Changing a nanobody against a helicase ATP-binding domain

The target is a helicase ATP-binding domain-containing protein from Pseudomonadota.

Target sequence: MNRLPIDDVLPALRQALAEHHEAVLEAPPGAGKTTRVPLALLGEPWLAGQSILMLEPRRLAARAAAERLASELGESVGETVGYRIRLDSKVGPQTRIEVVTEGILARRLQDDPALDGVGLVIFDEFHDLLIAHKSSFYCQKITAHPAQPLG

Starting nanobody, numbered sequentially along the chain: QVQLQESGGGLVQAGGSLRLSCAASGQTSSIATVGWFRQAPGKEREFVALINWDSRSTYYADSVQGRFTISRDNAETTVYLQMNSLKPEDTAVYYCAATVRRNGRIIINYPYWGQGTQVTVSS

Structure prediction before any mutation:
């Protein structure tokens, strides 16, 4: 497996989320943030088996991210890693990482404001990855992306 | 901004001990985490250990667990790496690096690095 610059910061990311409930990772596109970060966090004790919800701004980006993440696990999309986008979804009963677009998240929040079963939310921005525990998401410490005020 | 300066490197025999220091200056109240990294000739830089600035929680790479101890002194601006039971494969340039807090958020990229200190372990 090729080493990526992101690999140097994964220990600090795990510790930050264990102790402070949110973190920002600044990395340009292609640095490995979407292919490494959700997988590195999946086994964290504080996640307690809850799922990770990752927001991608575009439908093609969401599907591509889910496909790369599943491929890193040696799986097909719809097993551990899935996606939901308008008129197209691949998720299963074992899905722990779900990649969605803004419209899907907004609809999810109308039907399930508590985001039941979700422990972590990741916002994939062009230059940033904003990573927060679900509880911190509602306290709105996520100021870099306008999708937060969905109500 | 934060400045970091390593010291304490040198030549030591296998089985010996060495203590590295990372002196932080500047806006040290912004520091969230200090990490130690190392790079041997011809190899990729690798993570060694980290300490949370406030809580003092620590984490170690498997290759150094039980032999190395990272700590922060009572004056609160110097981080140490105590390296015991040293092996030739610990030979490397050792760097300290810091992550920072901005606006209540931890920016986990290491924007600040020291210049490095050489550690050589002879057999």
């Amino acid at each position: 497996m090729n080493r990526l610059p992101i690999d140097d910061v994964l220990p600090a990311l795990r510790q930050a989320l264990a102790e402070h409930h949110e973190a920002v990772l600044e990395a340009p596109p292609g640095a490995g943030k979407t292919t490494r970060v959700p997988l590195a966090l999946l086994g964290e004790p504080w996640l307690a088996g809850q799922s990770i919800l990752m927001l991608e701004p575009r439908r093609l980006a969401a599907r591509a991210a889910a496909e790369r993440l599943a491929s890193e696990l040696g799986e097909s999309v719809g097993e551990t890693v899935g996606y939901r986008i308008r008129l197209d979804s691949k998720v299963g009963p074992q899905t722990r990482i779900e990649v969605v677009t803004e419209g899907i998240l907004a609809r999810r929040l109308q039907d399930d404001p508590a985001l039941d079963g979700v422990g972590l939310v990741i916002f994939d921005e062009f230059h940033d990855l904003l990573i927060a525990h679900k509880s911190s998401f509602y306290c709105q410490k996520i100021t870099a992306h306008p999708a937060q005020p969905l109500g | 901004q934060v400045q970091l300066q390593e010291s304490g490197g040198g030549l030591v025999q296998a089985g010996g001990s060495l203590r590295l220091s990372c002196a932080a200056s500047g806006q040290t109240s912004s520091i969230a985490t200090v990490g130690w990294f190392r790079q041997a000739p011809g190899k990729e830089r690798e993570f060694v250990a980290l300490i949370n600035w406030d809580s003092r929680s620590t984490y170690y790479a498997d290759s150094v667990q039980g032999r190395f101890t990272i700590s922060r002194d009572n004056a609160e601006t110097t981080v140490y790496l105590q390296m015991n039971s040293l092996k030739p494969e610990d030979t490397a340039v050792y760097y300290c690096a810091a992550t920072v807090r901005r606006n209540g958020r931890i920016i986990i990229n290491y924007p600040y690095w020291g210049q490095g200190t050489q550690v050589t372990v002879s057999s």

Every structure and outcome here is a computed prediction, and none has been measured.

Trial 1. What does T33F do in CDR1, where Thr33 only grazes the target's helical Gln15? Result: The variant is superior by the score and becomes the parent, the design that later changes build on. Phe33 packs against target Gln15 and Ala16, probably covering helix surface that threonine cannot reach.

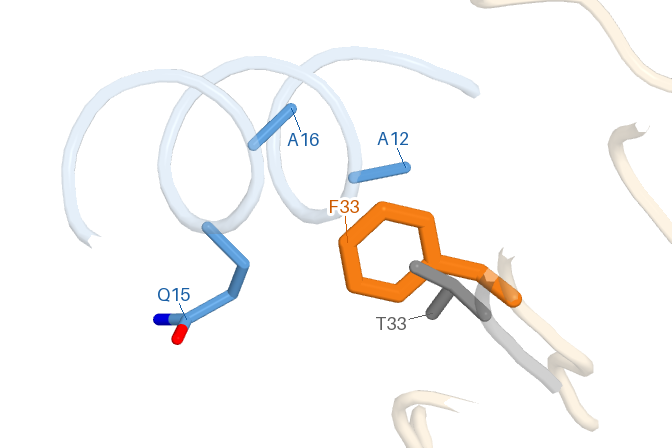
T33F beside target Ala12, Gln15 and Ala16, with the old side chain gray, the new one orange and target residues blue. Only one of the repeated predictions is pictured each time, with dashes for its possible hydrogen bonds; a bond that most other predictions lack is treated as absent in the text.

Trial 2. How does Y59R/R105F/I106V fare? Tyr59 in CDR2 rests on target Pro11 and Gln15. In CDR3, Arg105 salt-bridges target Glu22 and touches Val24, while Ile106 contacts target Ala16 and His20 and pairs backbones with Val24. Result: It is far inferior, with no reliable pose. Losing aromatic packing and a charge pair may contribute, but the changes cannot be separated.

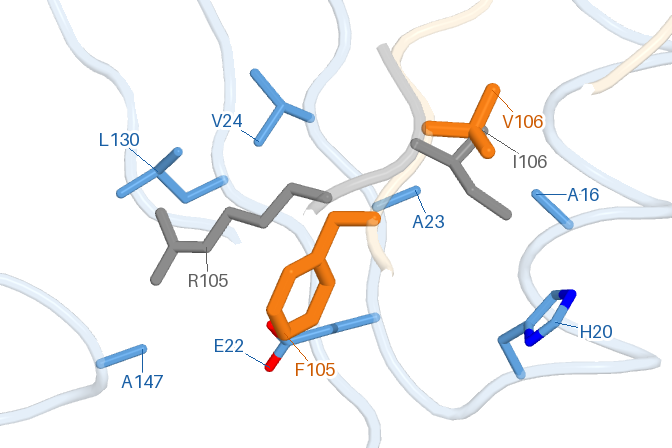
R105F/I106V overlaid on the parent's pose, near target Ala16, His20, Glu22 and Val24.

Trial 3. What follows from I106F, which puts a ring where Ile106 meets target Ala16, His20 and Val24? Result: The score is about level, and the parent stays. Phe106 keeps the same packing and backbone bonding, suggesting room for a larger hydrophobic group but no reward.

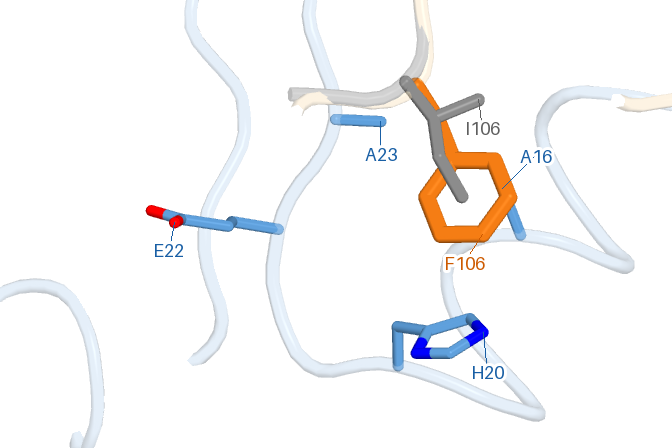
I106F near target Ala16 and His20.

Trial 4. What about N109R/P111D in CDR3? Asn109 hydrogen-bonds to target Glu26, and Pro111 has no lasting contact. Result: This pair proves superior and is carried forward. Arg109 forms a salt bridge with Glu26, while Asp111 stays off the target. The charge pairing is the likely benefit, though it is not tested alone.

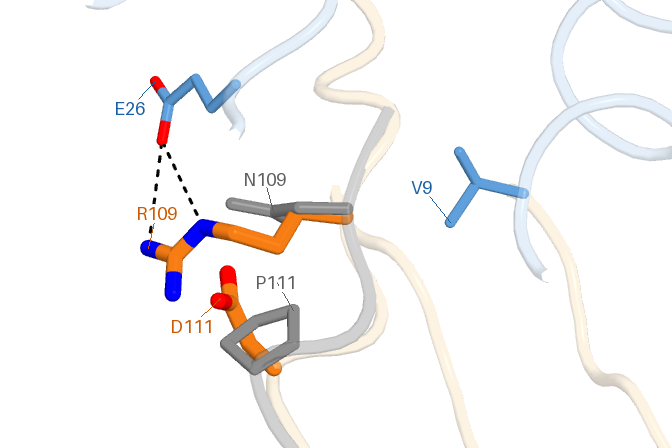
N109R/P111D with target Val9 and Glu26.

Trial 5. How does T58S/Y110W/D111A compare? Thr58 in CDR2 brushes target Gln15, Tyr110 in CDR3 lies on target Val9, and Asp111 makes no steady contact. Result: Superior by the score, it becomes the parent. Trp110 covers target Asp8, Val9 and Ala12 and hydrogen-bonds to the Asp8 backbone. Ser58 and Ala111 add no contacts, so the broad indole plausibly helps, although its share is not isolated.

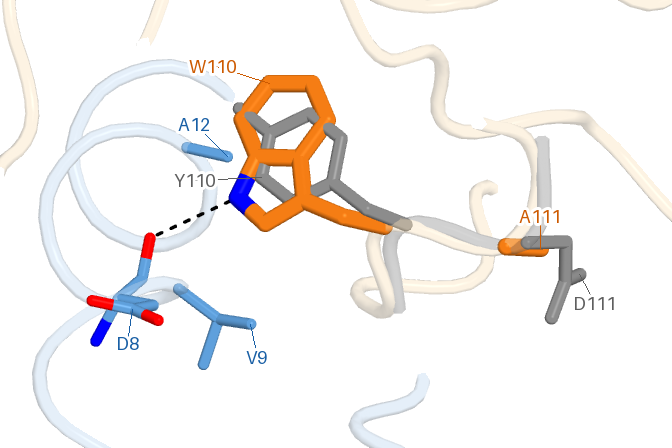
Y110W/D111A with target Asp8, Val9 and Ala12.

Trial 6. What does L50F/Y59F do in CDR2? Leu50 packs against target Pro11, Ala12 and Gln15, and Tyr59 against Pro11 and Gln15. Result: The variant is inferior. Phe50 keeps leucine's partners, but Phe59 loses Gln15, and the binder's Phe47, Ser55 and Trp110 each lose a contact. The fit along the helix may have shifted.

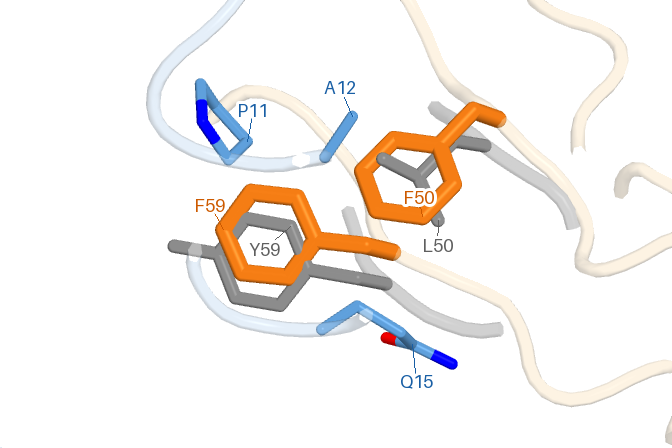
L50F/Y59F against target Pro11, Ala12 and Gln15.

Trial 7. What happens with L50Y/Y59F/I107T? Leu50 and Tyr59 cover the helix around target Pro11, and Ile107 in CDR3 lies on the target strand at Val24 and Glu26. Result: The score marks it far inferior, and no dependable pose emerges. It differs from trial 6 by a hydroxyl at 50 and a smaller, polar residue at 107; either could disturb packing.

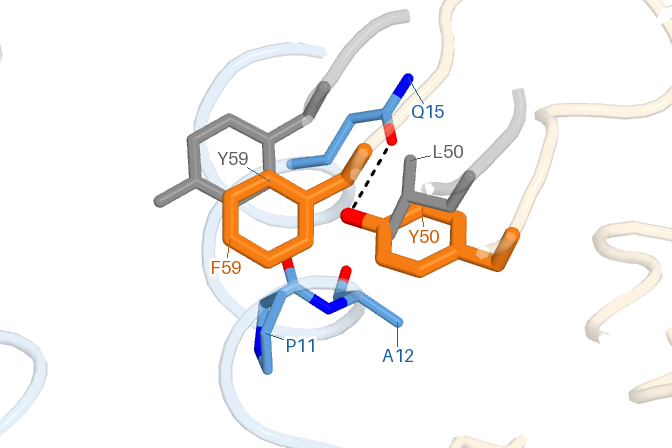
L50Y/Y59F near target Pro11, Ala12 and Gln15.

Trial 8. What does N52R do in CDR2, where Asn52 touches and hydrogen-bonds to target Glu19? Result: It comes out inferior. Arg52 gains a salt bridge to Glu19 and a hydrogen bond to target His20, so the contacts do not explain the decline.

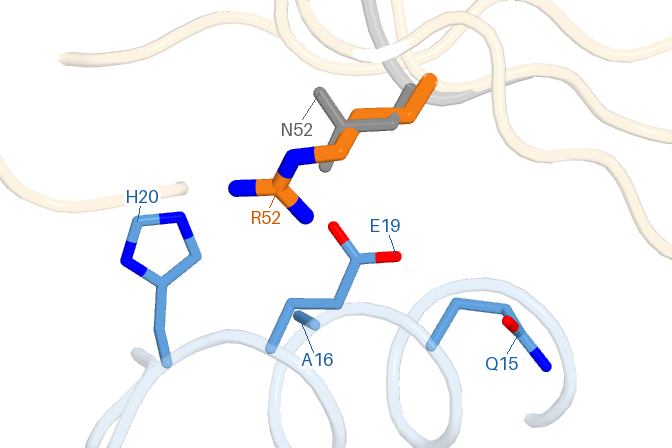
N52R beside target Glu19 and His20.

Trial 9. How does I107M/I108H fare? Ile107 touches target Val24 and Glu26. Ile108 nestles between helix and strand, against target Val9, Ala12, Leu13, Ala23, Val24 and Leu25, with backbone bonds to Val24 and Glu26. Result: Far inferior by the score, it has no trustworthy pose. A polar ring probably suits this hydrophobic groove poorly, though Met107 may contribute.

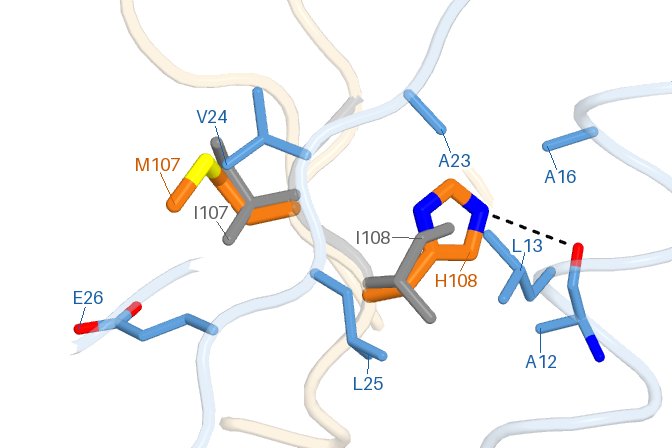
I107M/I108H near target Leu13, Val24, Leu25 and Glu26.

Trial 10. What comes of S58A/R102E? Ser58 skims target Gln15, and Arg102 in CDR3 salt-bridges target Glu26. Result: The pair is inferior to the parent. Glu102 puts negative charge beside Glu26, making repulsion a likely cause. Ala58 has no steady contact, and hydrogen bonds from Ser57 to target Glu19 and from Ile108 to Glu26 disappear.

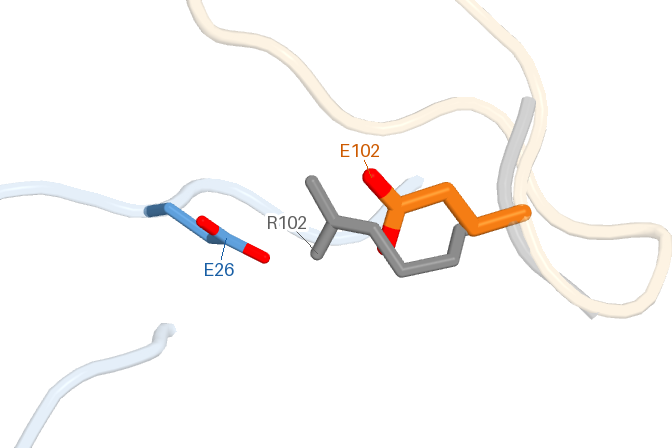
R102E near target Glu26.

Trial 11. What about L50A/Y59N/I106M? Leu50 and Tyr59 both pack on target Pro11 and Gln15, and Ile106 meets target His20 and the Val24 backbone. Result: By the score, this is inferior. Met106 keeps its contacts and adds target Ala16, and Ser57 gains bonds to Gln15. Ala50 and Asn59 hardly reach the helix, however, and that lost packing probably outweighs the gains.

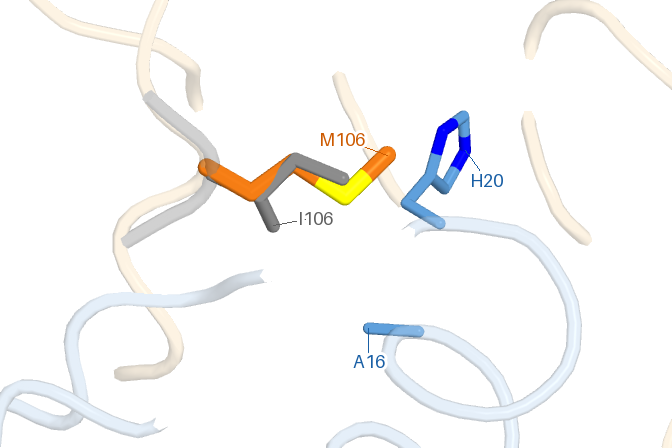
I106M beside target Ala16 and His20.

Trial 12. What does S57G do in CDR2, where Ser57 hydrogen-bonds to target Glu19? Result: The two designs are roughly tied, and the parent is kept. Gly57 only brushes target Gln15 and Glu19. The bond seems dispensable, perhaps because Asn52 and Ser55 also engage Glu19.

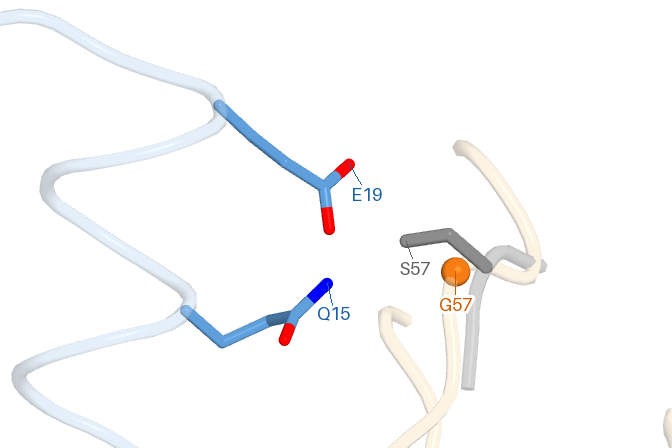
S57G near target Gln15 and Glu19.

Trial 13. How does I107Q compare, given that Ile107 lies across target Val24 and Glu26? Result: The change is inferior. Gln107 touches only Val24, and Glu26 loses both its salt bridge with Arg102 and its backbone bond with Ile108. Isoleucine, hydrophobic and strand-favoring, may hold this stretch of CDR3 in place.

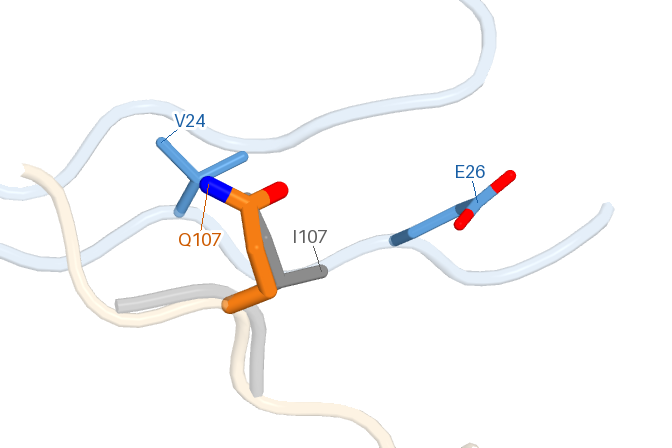
I107Q against target Val24 and Glu26.

Trial 14. What follows from Y59T/R102V? Tyr59 covers target Pro11 and Gln15, and Arg102 pairs with target Glu26. Result: The score rates it inferior. Thr59 hydrogen-bonds to Gln15 but gives up the ring's packing, and Val102 makes no lasting contact. Either loss could be responsible.

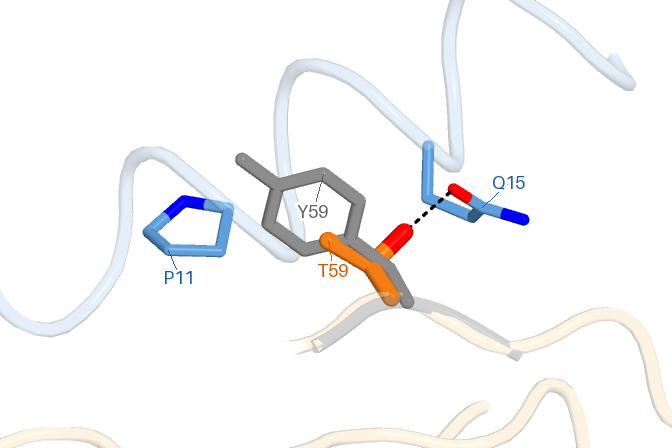
Y59T beside target Pro11 and Gln15.

Trial 15. What does S55N/R101K do? Ser55 in CDR2 hydrogen-bonds to target Glu19, and Arg101 in CDR3 grazes target His20. Result: It scores about even, and the parent stands. Asn55 loses the bond and Lys101 has no steady contact, while Ser57 gains a bond to target Gln15. Both changed positions appear peripheral.

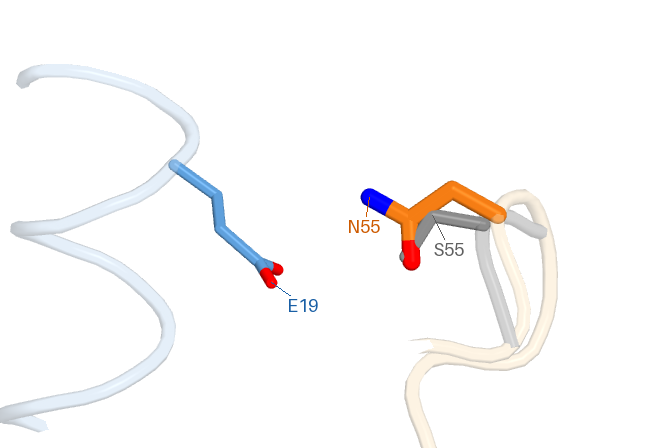
S55N near target Glu19.

Trial 16. How does L50H/Y59I/I108L fare? Leu50 and Tyr59 sit on the target helix, and Ile108 fills the groove beside it. Result: This variant is far inferior. His50 and Ile59 both lose their packing on target Gln15. Leu108 gains target Ala16 but loses packing on Val9 and Val24 and the backbone bond to Glu26. Poorer fit at both sites may add up.

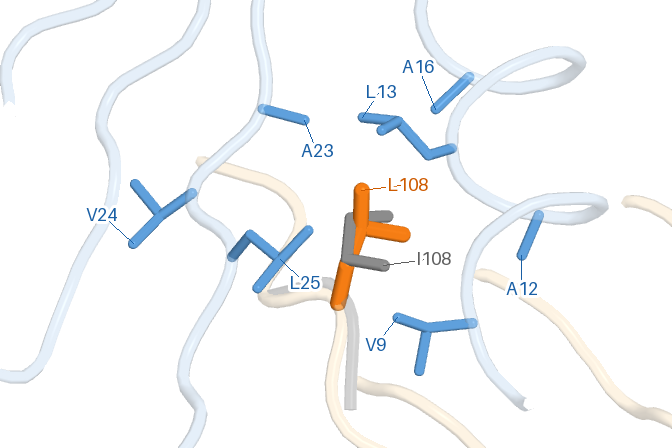
I108L among target Val9, Ala12, Leu13, Ala16, Val24 and Leu25.

Trial 17. What happens with I108W, where Ile108 packs between target Leu13 and Leu25 and their neighbors? Result: The single change is far inferior by the score, leaving no credible pose. Tryptophan is probably too bulky for the groove, so hydrophobicity alone seems insufficient.

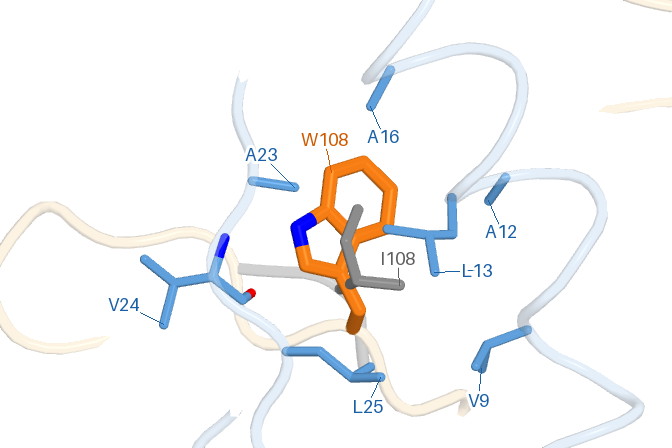
I108W near target Ala12, Leu13, Ala23 and Leu25.

Trial 18. What does F33T/R109N/W110Y, a return to starting residues, do? Phe33 covers target Gln15 and Ala16, Arg109 salt-bridges target Glu26, and Trp110 spans target Asp8, Val9 and Ala12. Result: The reversion is inferior. Thr33 just skims the helix, Asn109 touches Glu26 without a salt bridge, and Tyr110 loses Asp8. This supports the parent's three residues as a group without ranking them.

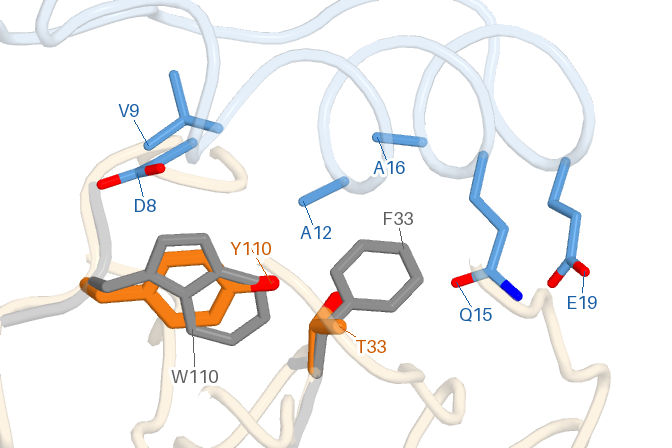
F33T/W110Y with target Asp8, Val9, Ala12, Gln15 and Ala16.

The best design overall comes from trial 5 and carries T33F/T58S/N109R/Y110W/P111A. It is far superior to the start by the score, with a confidently predicted interface.

Final sequence: QVQLQESGGGLVQAGGSLRLSCAASGQTSSIAFVGWFRQAPGKEREFVALINWDSRSSYYADSVQGRFTISRDNAETTVYLQMNSLKPEDTAVYYCAATVRRNGRIIIRWAYWGQGTQVTVSS

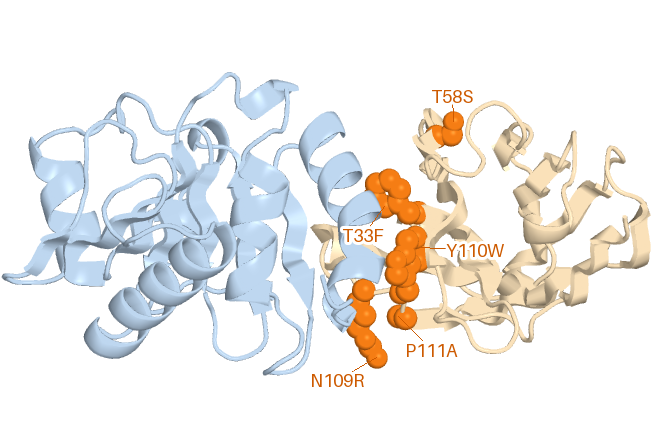
The final complex, with the target pale blue, the binder pale orange and side chains that differ from the start as orange spheres.

The predictions favor a binder whose CDR3 pairs backbones with the target strand at Val24 and Glu26, with isoleucine at 107 on the strand and at 108 in the hydrophobic groove. On the target helix, they favor Phe33 and, on evidence from combined changes, Trp110, Leu50 and Tyr59. Arginines at 102 and 109 complement target Glu26. Salt bridges from Arg105 to target Glu22 and framework Arg45 to target Asp8 also appear in the model, but neither is tested alone.

Positions 55, 57, 101 and 106 tolerate some variation. The predictions argue against bulky or polar rings at 108, polar residues at 107, negative charge near target Glu26, shrinking 50 and 59 together, and arginine at 52 despite its salt bridge.